Engineer: A tryptophan sits on a strand in this site, near a run of acidic residues. The target is an RNase A-like domain-containing protein from Dorea: MGYREYEKKLEYYQKLYDKTYMKIFFASLGDFGHMDEFHINMSNYKLKERLVKNDKEKKLKMASSFYGQKEEILKMTQDLLVDSAEELAEYMADEDDDEPWILMGNLSNNVTGRAFLRDRSHDWKEGPLTCSRFIIAIQKNHDGERFHVTSCYPVF

The starting design is a 68-residue minibinder: MEEIVRRFDKLLDEFERVAEEKGVSLKDRVRRKSRIIALFAEVLLNPDLPPEEISKILEEAREEIDKL

This is the structural model for those sequences.
């Protein structure tokens, strides 16, 4: 009985999140995860400035950015989500899972990544460092039927 | 940092290998892999963590594999 209810929810989300729907859906989202504001083609100055502005609370320890054609960067991140549609259906069907879902992918050939790290002395000696991967973080909305991308950024 | 990244990469490779070998369901693979990646992100976002805290996080990631 319980597993049959799970299977009905899974079937619902599998139909909802097929690869064709995901392509159309993400093409209409534009810049998700605050990428355009913080993570696409940011100058070294902008990355360092972001770390400085958050220094008093010491909340932000890394600032990173993708580099390349914006369309290529967005396609790369969207492709990871589209290729993960079966996993997204499992995540959404599991009503007991209220944790963020974290995905990781490799940078495509036409995209590079760069990061600066804060140290305790507020010295920027830890940059620029080359990134080779990226993370997408997803959370369920409070209604339990929708989701949103909370962050998407390059990492080492 | 490169050493830490290498260790997480090895853990993720081992996770995939063990999960495939044991026939772990997609539901369980999704949840556990996400936890390992979240632990990895925690280290990357907190580069001044003491070595013993980093070791504890790596051990938590290992435990996700051991539970498969």
């Amino acid at each position: 009985m319980g597993y049959r209810e799970y299977e009905k929810k899974l079937e619902y989300y599998q139909k909802l999140y097929d690869k064709t729907y995901m392509k159309i859906f993400f093409a209409s989202l534009g810049d998700f995860g605050h990428m355009d504001e913080f993570h696409i083609n940011m100058s070294n100055y902008k990355l360092k400035e972001r770390l400085v502005k958050n220094d008093k609370e010491k909340k932000l320890k890394m600032a990173s950015s993708f580099y390349g054609q914006k369309e290529e960067i967005l396609k790369m991140t969207q492709d990871l989500l589209v290729d993960s549609a079966e996993e997204l259906a499992e995540y959404m069907a599991d009503e007991d899972d209220d944790e963020p879902w974290i995905l990781m992918g490799n940078l495509s050939n036409n995209v590079t990544g760069r990061a600066f790290l804060r140290d305790r002395s507020h010295d920027w000696k830890e940059g620029p460092l080359t990134c080779s991967r990226f993370i997408i973080a997803i959370q369920k909305n409070h209604d339990g039927e929708r989701f949103h991308v909370t962050s998407c950024y390059p990492v080492f | 940092m490169e050493e830490i990244v290498r260790r997480f990469d090895k853990l993720l490779d081992e996770f995939e290998r063990v999960a495939e070998e044991k026939g772990v369901s997609l539901k369980d693979r999704v949840r556990r892999k996400s936890r390992i990646i979240a632990l990895f992100a925690e280290v990357l976002l907190n580069p001044d963590l003491p070595p013993e805290e980093i070791s504890k996080i790596l051990e938590e990631a290992r435990e996700e594999i051991d539970k498969l």

Analyst: That is the target's Trp101, and the binder's second helix lies against it. All structures and binding outcomes here are computed by a model, not measured.

Engineer: The first candidate is L26K. Binder Leu26, on that helix, rests against target Glu86, Glu87 and Glu90. Where does it land relative to the start?

Analyst: Below it, in the prediction. Lysine forms a salt bridge with Glu86 but loses Glu87. Leucine may suit the glutamates' nonpolar stems better than a charge suits their tips.

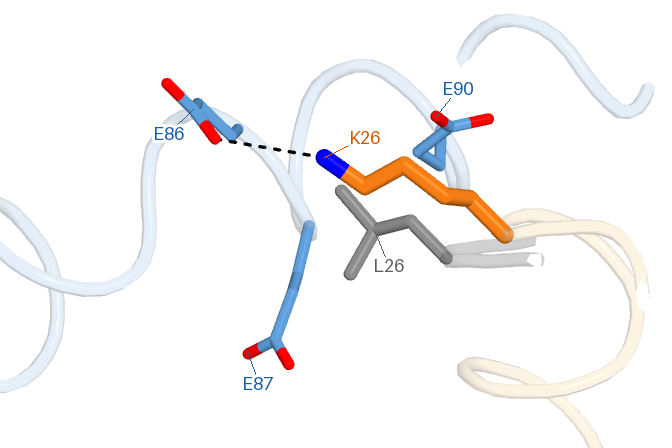
L26K beside target Glu86, Glu87 and Glu90, with the old side chain gray, the new one orange and target residues blue. These views use one predicted model apiece and draw its polar contacts as dashes; a bond that most other predictions lack is treated as absent in the text.

Engineer: Next are L44D and P47D. Binder Leu44 touches target Val155 and Phe156, while loop residue Pro47 grazes Lys61, Leu117 and Arg118. Improvement or liability?

Analyst: Neither, as modelled. Asp44 keeps only Phe156, while Asp47 meets Leu117 and pairs with target Lys125. A loss and a gain may cancel.

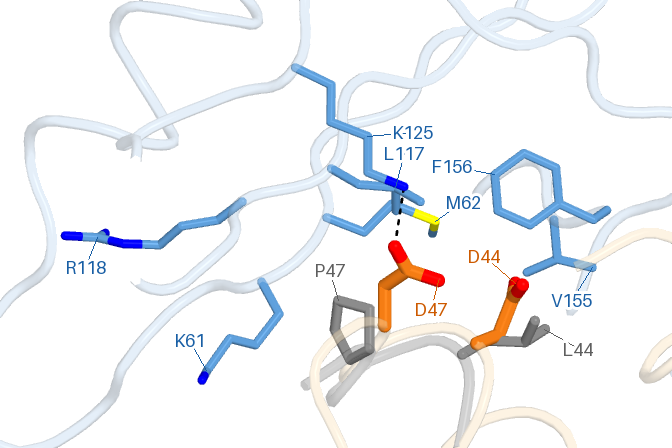
L44D and P47D with target Leu117, Lys125, Val155 and Phe156.

Engineer: Take L26N with V30G. Leu26 covers the glutamates, and binder Val30 contacts target Glu87 and Trp101. The predicted consequence?

Analyst: Decline. Asn26 hydrogen-bonds to Glu86, Gly30 hardly reaches Trp101, and binder Ile37 and Phe40 lose contacts too. Reduced packing is a likely cause, though neither change is isolated.

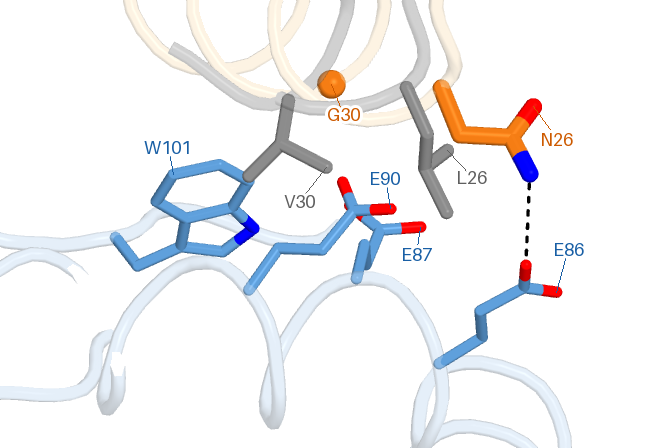
L26N and V30G with target Glu86, Glu87, Glu90 and Trp101.

Engineer: Now R31D with L45F. Binder Arg31 forms salt bridges with target Asp97 and Glu99, and Leu45 leans on target Met62. Is this a better binder?

Analyst: No, it is predicted to be far poorer, and the model cannot place it reliably. Aspartate could repel those acids, or phenylalanine could crowd its surroundings.

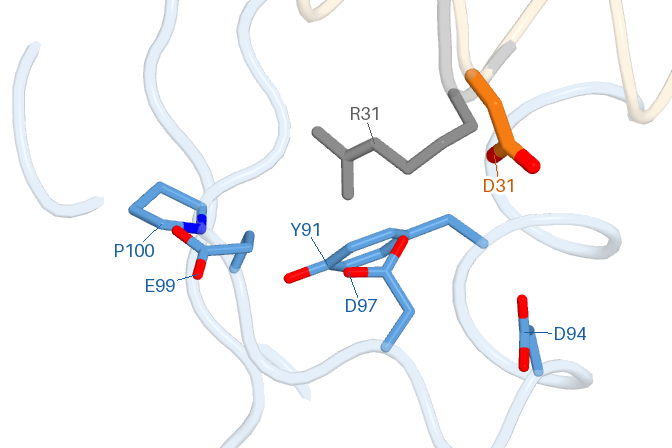
R31D near target Asp94, Asp97 and Glu99.

Engineer: Binder Ala41, also on the second helix, only brushes target Ile135. Does A41V strengthen the hold?

Analyst: Yes, predicted binding strengthens. Valine packs against Ile135, its two extra methyl groups probably filling a nonpolar gap. This candidate becomes the current lead.

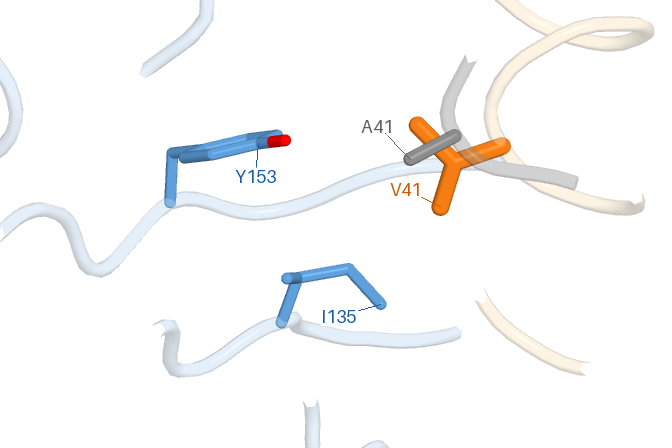
A41V with target Ile135 and Tyr153.

Engineer: Consider R31H with N46D. Arg31 engages target Asp97, Glu99 and the Pro100 backbone, and binder Asn46 hydrogen-bonds to target Lys61. Would these raise or lower binding?

Analyst: Lower it, most likely, by the prediction. Asp46 gains a salt bridge with Lys61, but His31 scarcely reaches Asp97. Histidine is shorter and mostly uncharged, so it may be a poor substitute beside these acids.

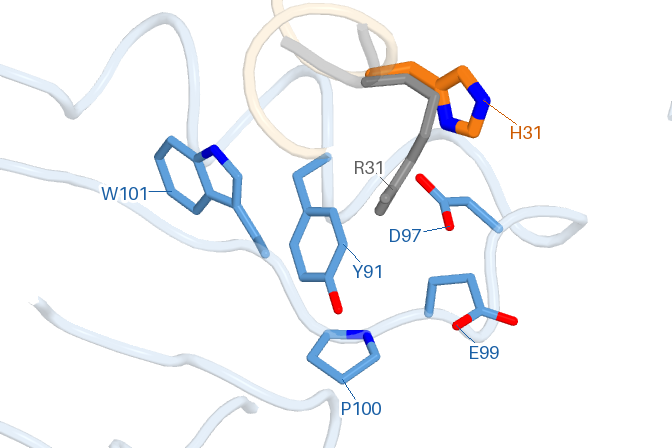
R31H near target Asp97, Glu99 and Pro100.

Engineer: Next, L26F and L44A. These binder leucines contact the glutamates and the target's Val155 and Phe156, respectively. Where does this land against the current lead?

Analyst: Far below it in the model, with no trustworthy bound arrangement. A bulky ring at one position or lost packing at the other could be responsible.

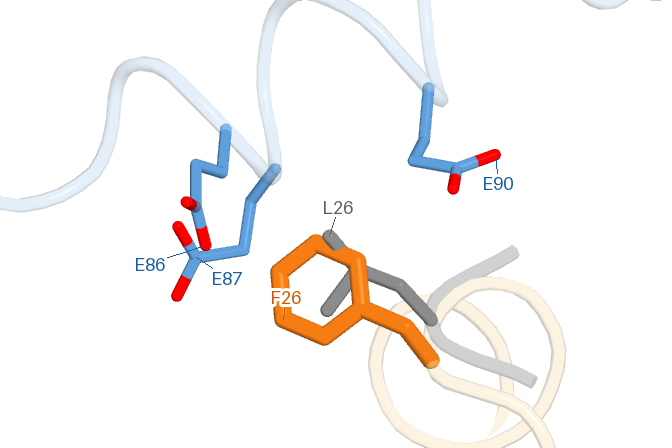
L26F beside target Glu86, Glu87 and Glu90.

Engineer: L26K comes up again, now with Val41 present and Leu26 still on the three glutamates. Improvement or liability?

Analyst: A predicted liability. Lysine again pairs with Glu86 and gives up Glu87, while binder Arg31 trades Glu99 and Pro100 for target Asp94. The repeat supports the packing explanation.

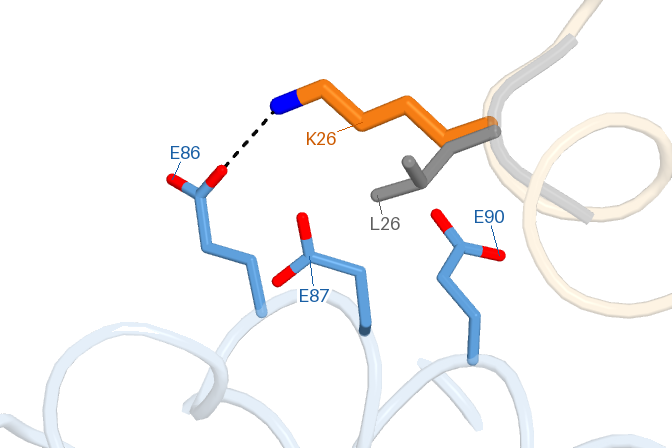
L26K with target Glu86, Glu87 and Glu90.

Engineer: Now L45N with P47S. Binder Leu45 sits against target Met62, and Pro47 against target Leu117. A verdict on the modelled effect?

Analyst: Improvement. Both new residues only skim the target, Asn45 around Lys61 and Met62, Ser47 around Arg118 to Arg120. Arg31 shifts toward Asp94, and Val41 loses Ile135. Polar residues may suit this charged edge, but the contacts don't explain the gain. Both changes join the current lead.

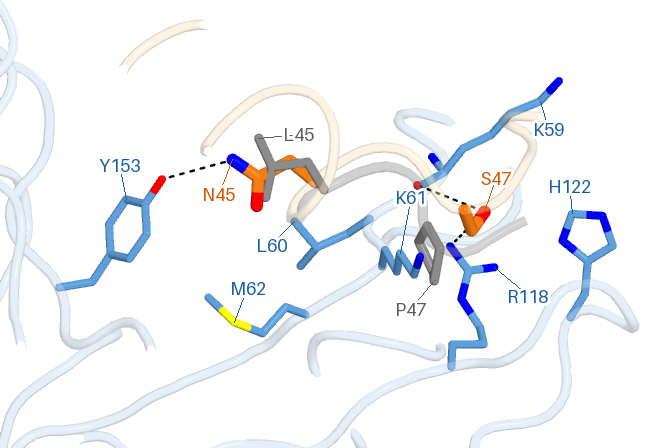
L45N and P47S with target Lys61, Met62 and Arg118, the old binder overlaid on the new pose.

Engineer: Then come L26R and S47E. Leu26 lies on the glutamates, and binder Ser47 is lightly in touch with target Lys61 and Arg118 to Arg120. Does that make a better binder?

Analyst: No, a much poorer one is expected. Arg26 forms salt bridges with Glu86 and Glu90, and Glu47 meets target Leu117. Either change could be responsible, but added charge pairs again bring no predicted gain.

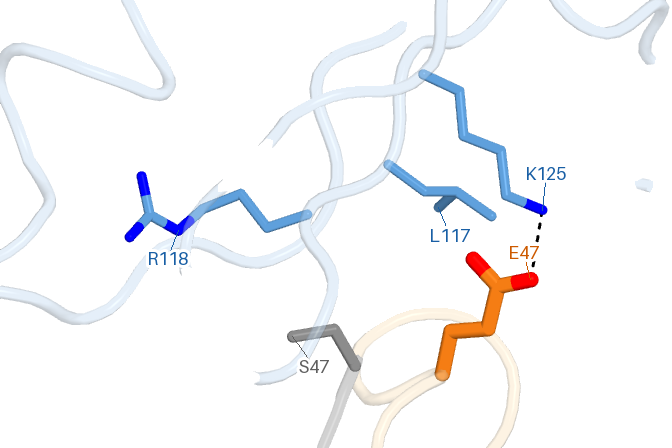
S47E with target Leu117, Arg118 and Lys125, the old binder overlaid on the new pose.

Engineer: What about E16R and L58F? Binder Glu16 and Leu58, on the first and third helices, have no lasting target contact. Does the grip strengthen?

Analyst: Yes, in the prediction. The new residues stay off the target too, but binder Phe8 gains target Met104 and Arg133, and Asn46 hydrogen-bonds to target Arg120. The helices may settle differently, an indirect effect that can't be assigned to either change. Both enter the current lead.

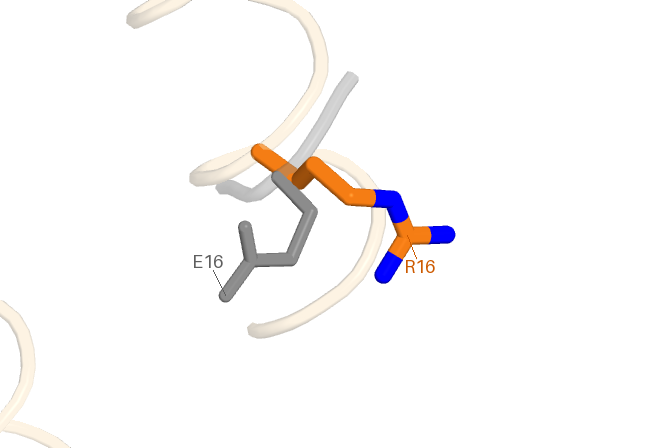
E16R, with no target residue near enough to draw.

Engineer: Binder Lys27 touches target Tyr6 and forms a salt bridge with Asp94. Would K27W raise or lower binding?

Analyst: Lower it sharply, according to the model. Tryptophan hydrogen-bonds to Asp94 and adds target Glu90, Tyr91 and Asp97, but binder Met1 and Phe8 lose their contacts. The large ring may lever the first helix away.

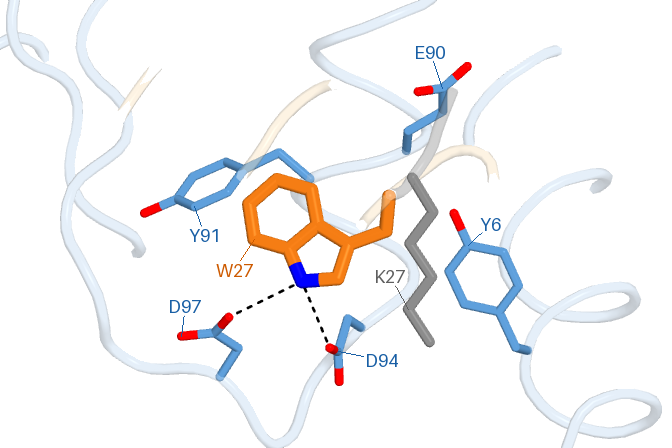
K27W among target Tyr6, Glu90, Tyr91, Asp94 and Asp97.

Engineer: Next is V30Q with F40L. Val30 rests on target Glu87 and Trp101, and binder Phe40 on target Met104. Where does this candidate land?

Analyst: Far below the current lead, as computed. Gln30 keeps only Glu87, and Leu40 has no stable contact. The binder shifts, pulling Leu26 off Glu86 and Glu87. Both changes plausibly remove nonpolar support.

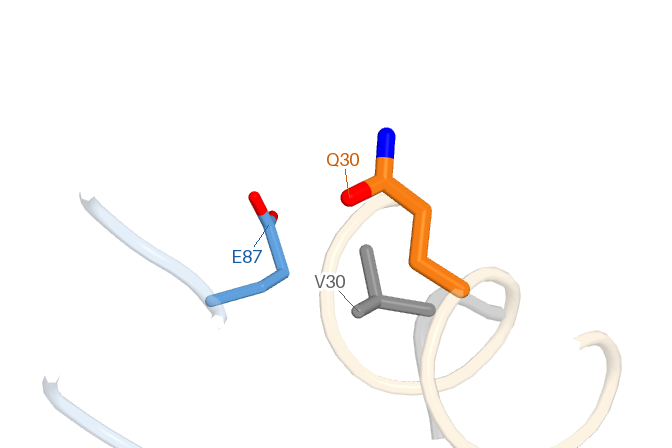
V30Q beside target Glu87, the old binder overlaid on the new pose.

Engineer: Binder Ser34 hydrogen-bonds to the backbone of target Ile102. Is S34I an improvement or a liability?

Analyst: A severe predicted liability, leaving no dependable pose. Isoleucine has no hydroxyl for that bond, and its branched bulk probably doesn't fit so close to the strand.

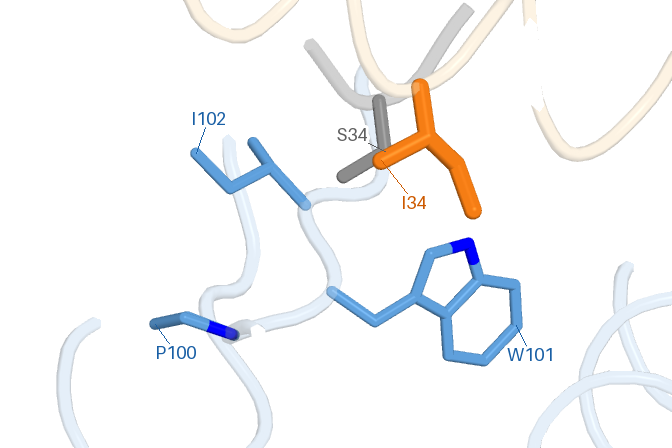
S34I near target Pro100, Trp101 and Ile102.

Engineer: Now V30K alone, replacing the valine against target Glu87 and Trp101. The predicted consequence?

Analyst: Decline, and a large one. Lysine barely meets Trp101, and although binder Arg31 and Ser34 pick up that ring, Met1 and Phe8 lose their contacts. Together with the glycine and glutamine candidates, this suggests a need for a compact nonpolar side chain.

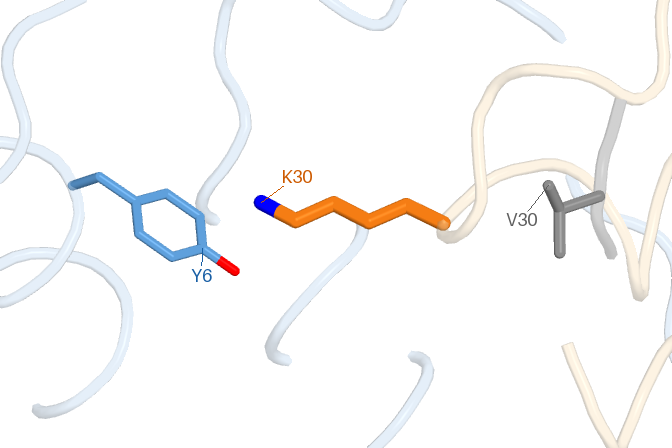
V30K with target Tyr6, the old binder overlaid on the new pose.

Engineer: Take K27N with L44I. Lys27 contacts target Tyr6 and Asp94, while Leu44 touches Met62, Val155 and Phe156. Is it better than the current lead?

Analyst: No, they're predicted to be on par. Asn27 makes only faint contact, Ile44 keeps Met62 and Phe156, and binder Phe40 gains Phe156. The Lys27 salt bridge seems dispensable, at least in this pairing.

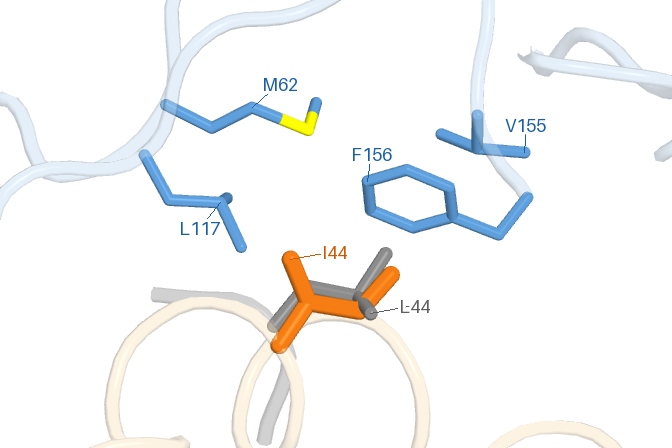
L44I with target Met62, Leu117, Val155 and Phe156.

Engineer: Consider S47D with D48G. Ser47 grazes target Leu117. Binder Asp48 contacts target Asp119 and holds Arg120 by a salt bridge and a hydrogen bond to its backbone. Does binding strengthen?

Analyst: No, modelled binding weakens. Asp47 meets target Arg118, and Gly48 makes just a backbone hydrogen bond to Arg120. Asn46 loses Arg120, and Leu44 loses Met62. Removing Asp48's charge is a plausible cause, though it isn't isolated.

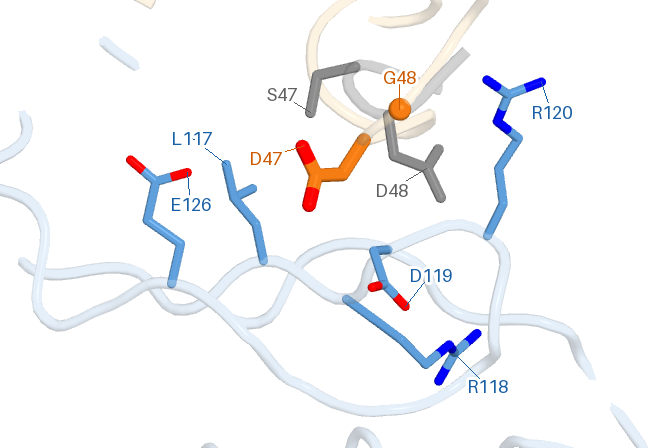
S47D and D48G with target Leu117, Arg118, Asp119 and Arg120.

Engineer: Which design is best overall?

Analyst: The one carrying E16R, A41V, L45N, P47S and L58F. It has a confidently modelled interface and far better predicted binding than the start: MEEIVRRFDKLLDEFRRVAEEKGVSLKDRVRRKSRIIALFVEVLNNSDLPPEEISKIFEEAREEIDKL

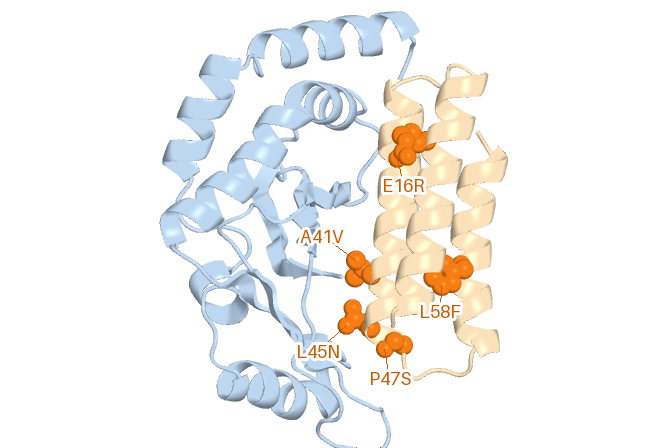
The final complex, with the target pale blue, the binder pale orange and side chains that differ from the start as orange spheres.

Engineer: So what does this target want from a binder?

Analyst: The predictions favor a closely fitted second helix. That means leucine at 26 against the glutamate stems, compact valine at 30 against Trp101, and small, hydrogen-bonding serine at 34 beside the Ile102 backbone. Binder Ile37, Phe40 and Phe8 supply nonpolar cover for target Met104. Valine is preferred to alanine at 41, though its Ile135 contact doesn't persist, and position 44 tolerates some variation.

Around that core, binder Asp9 pairs with target Arg133 and Asp48 with Arg120, and polar residues suit 45 and 47 together. Keeping Arg31 looks prudent, although both replacements come with other changes and it is not among the final design's steady contacts. The predictions argue against positive charge at 26 or 30 and added bulk at 27 or 34, even where a change brings new local contacts.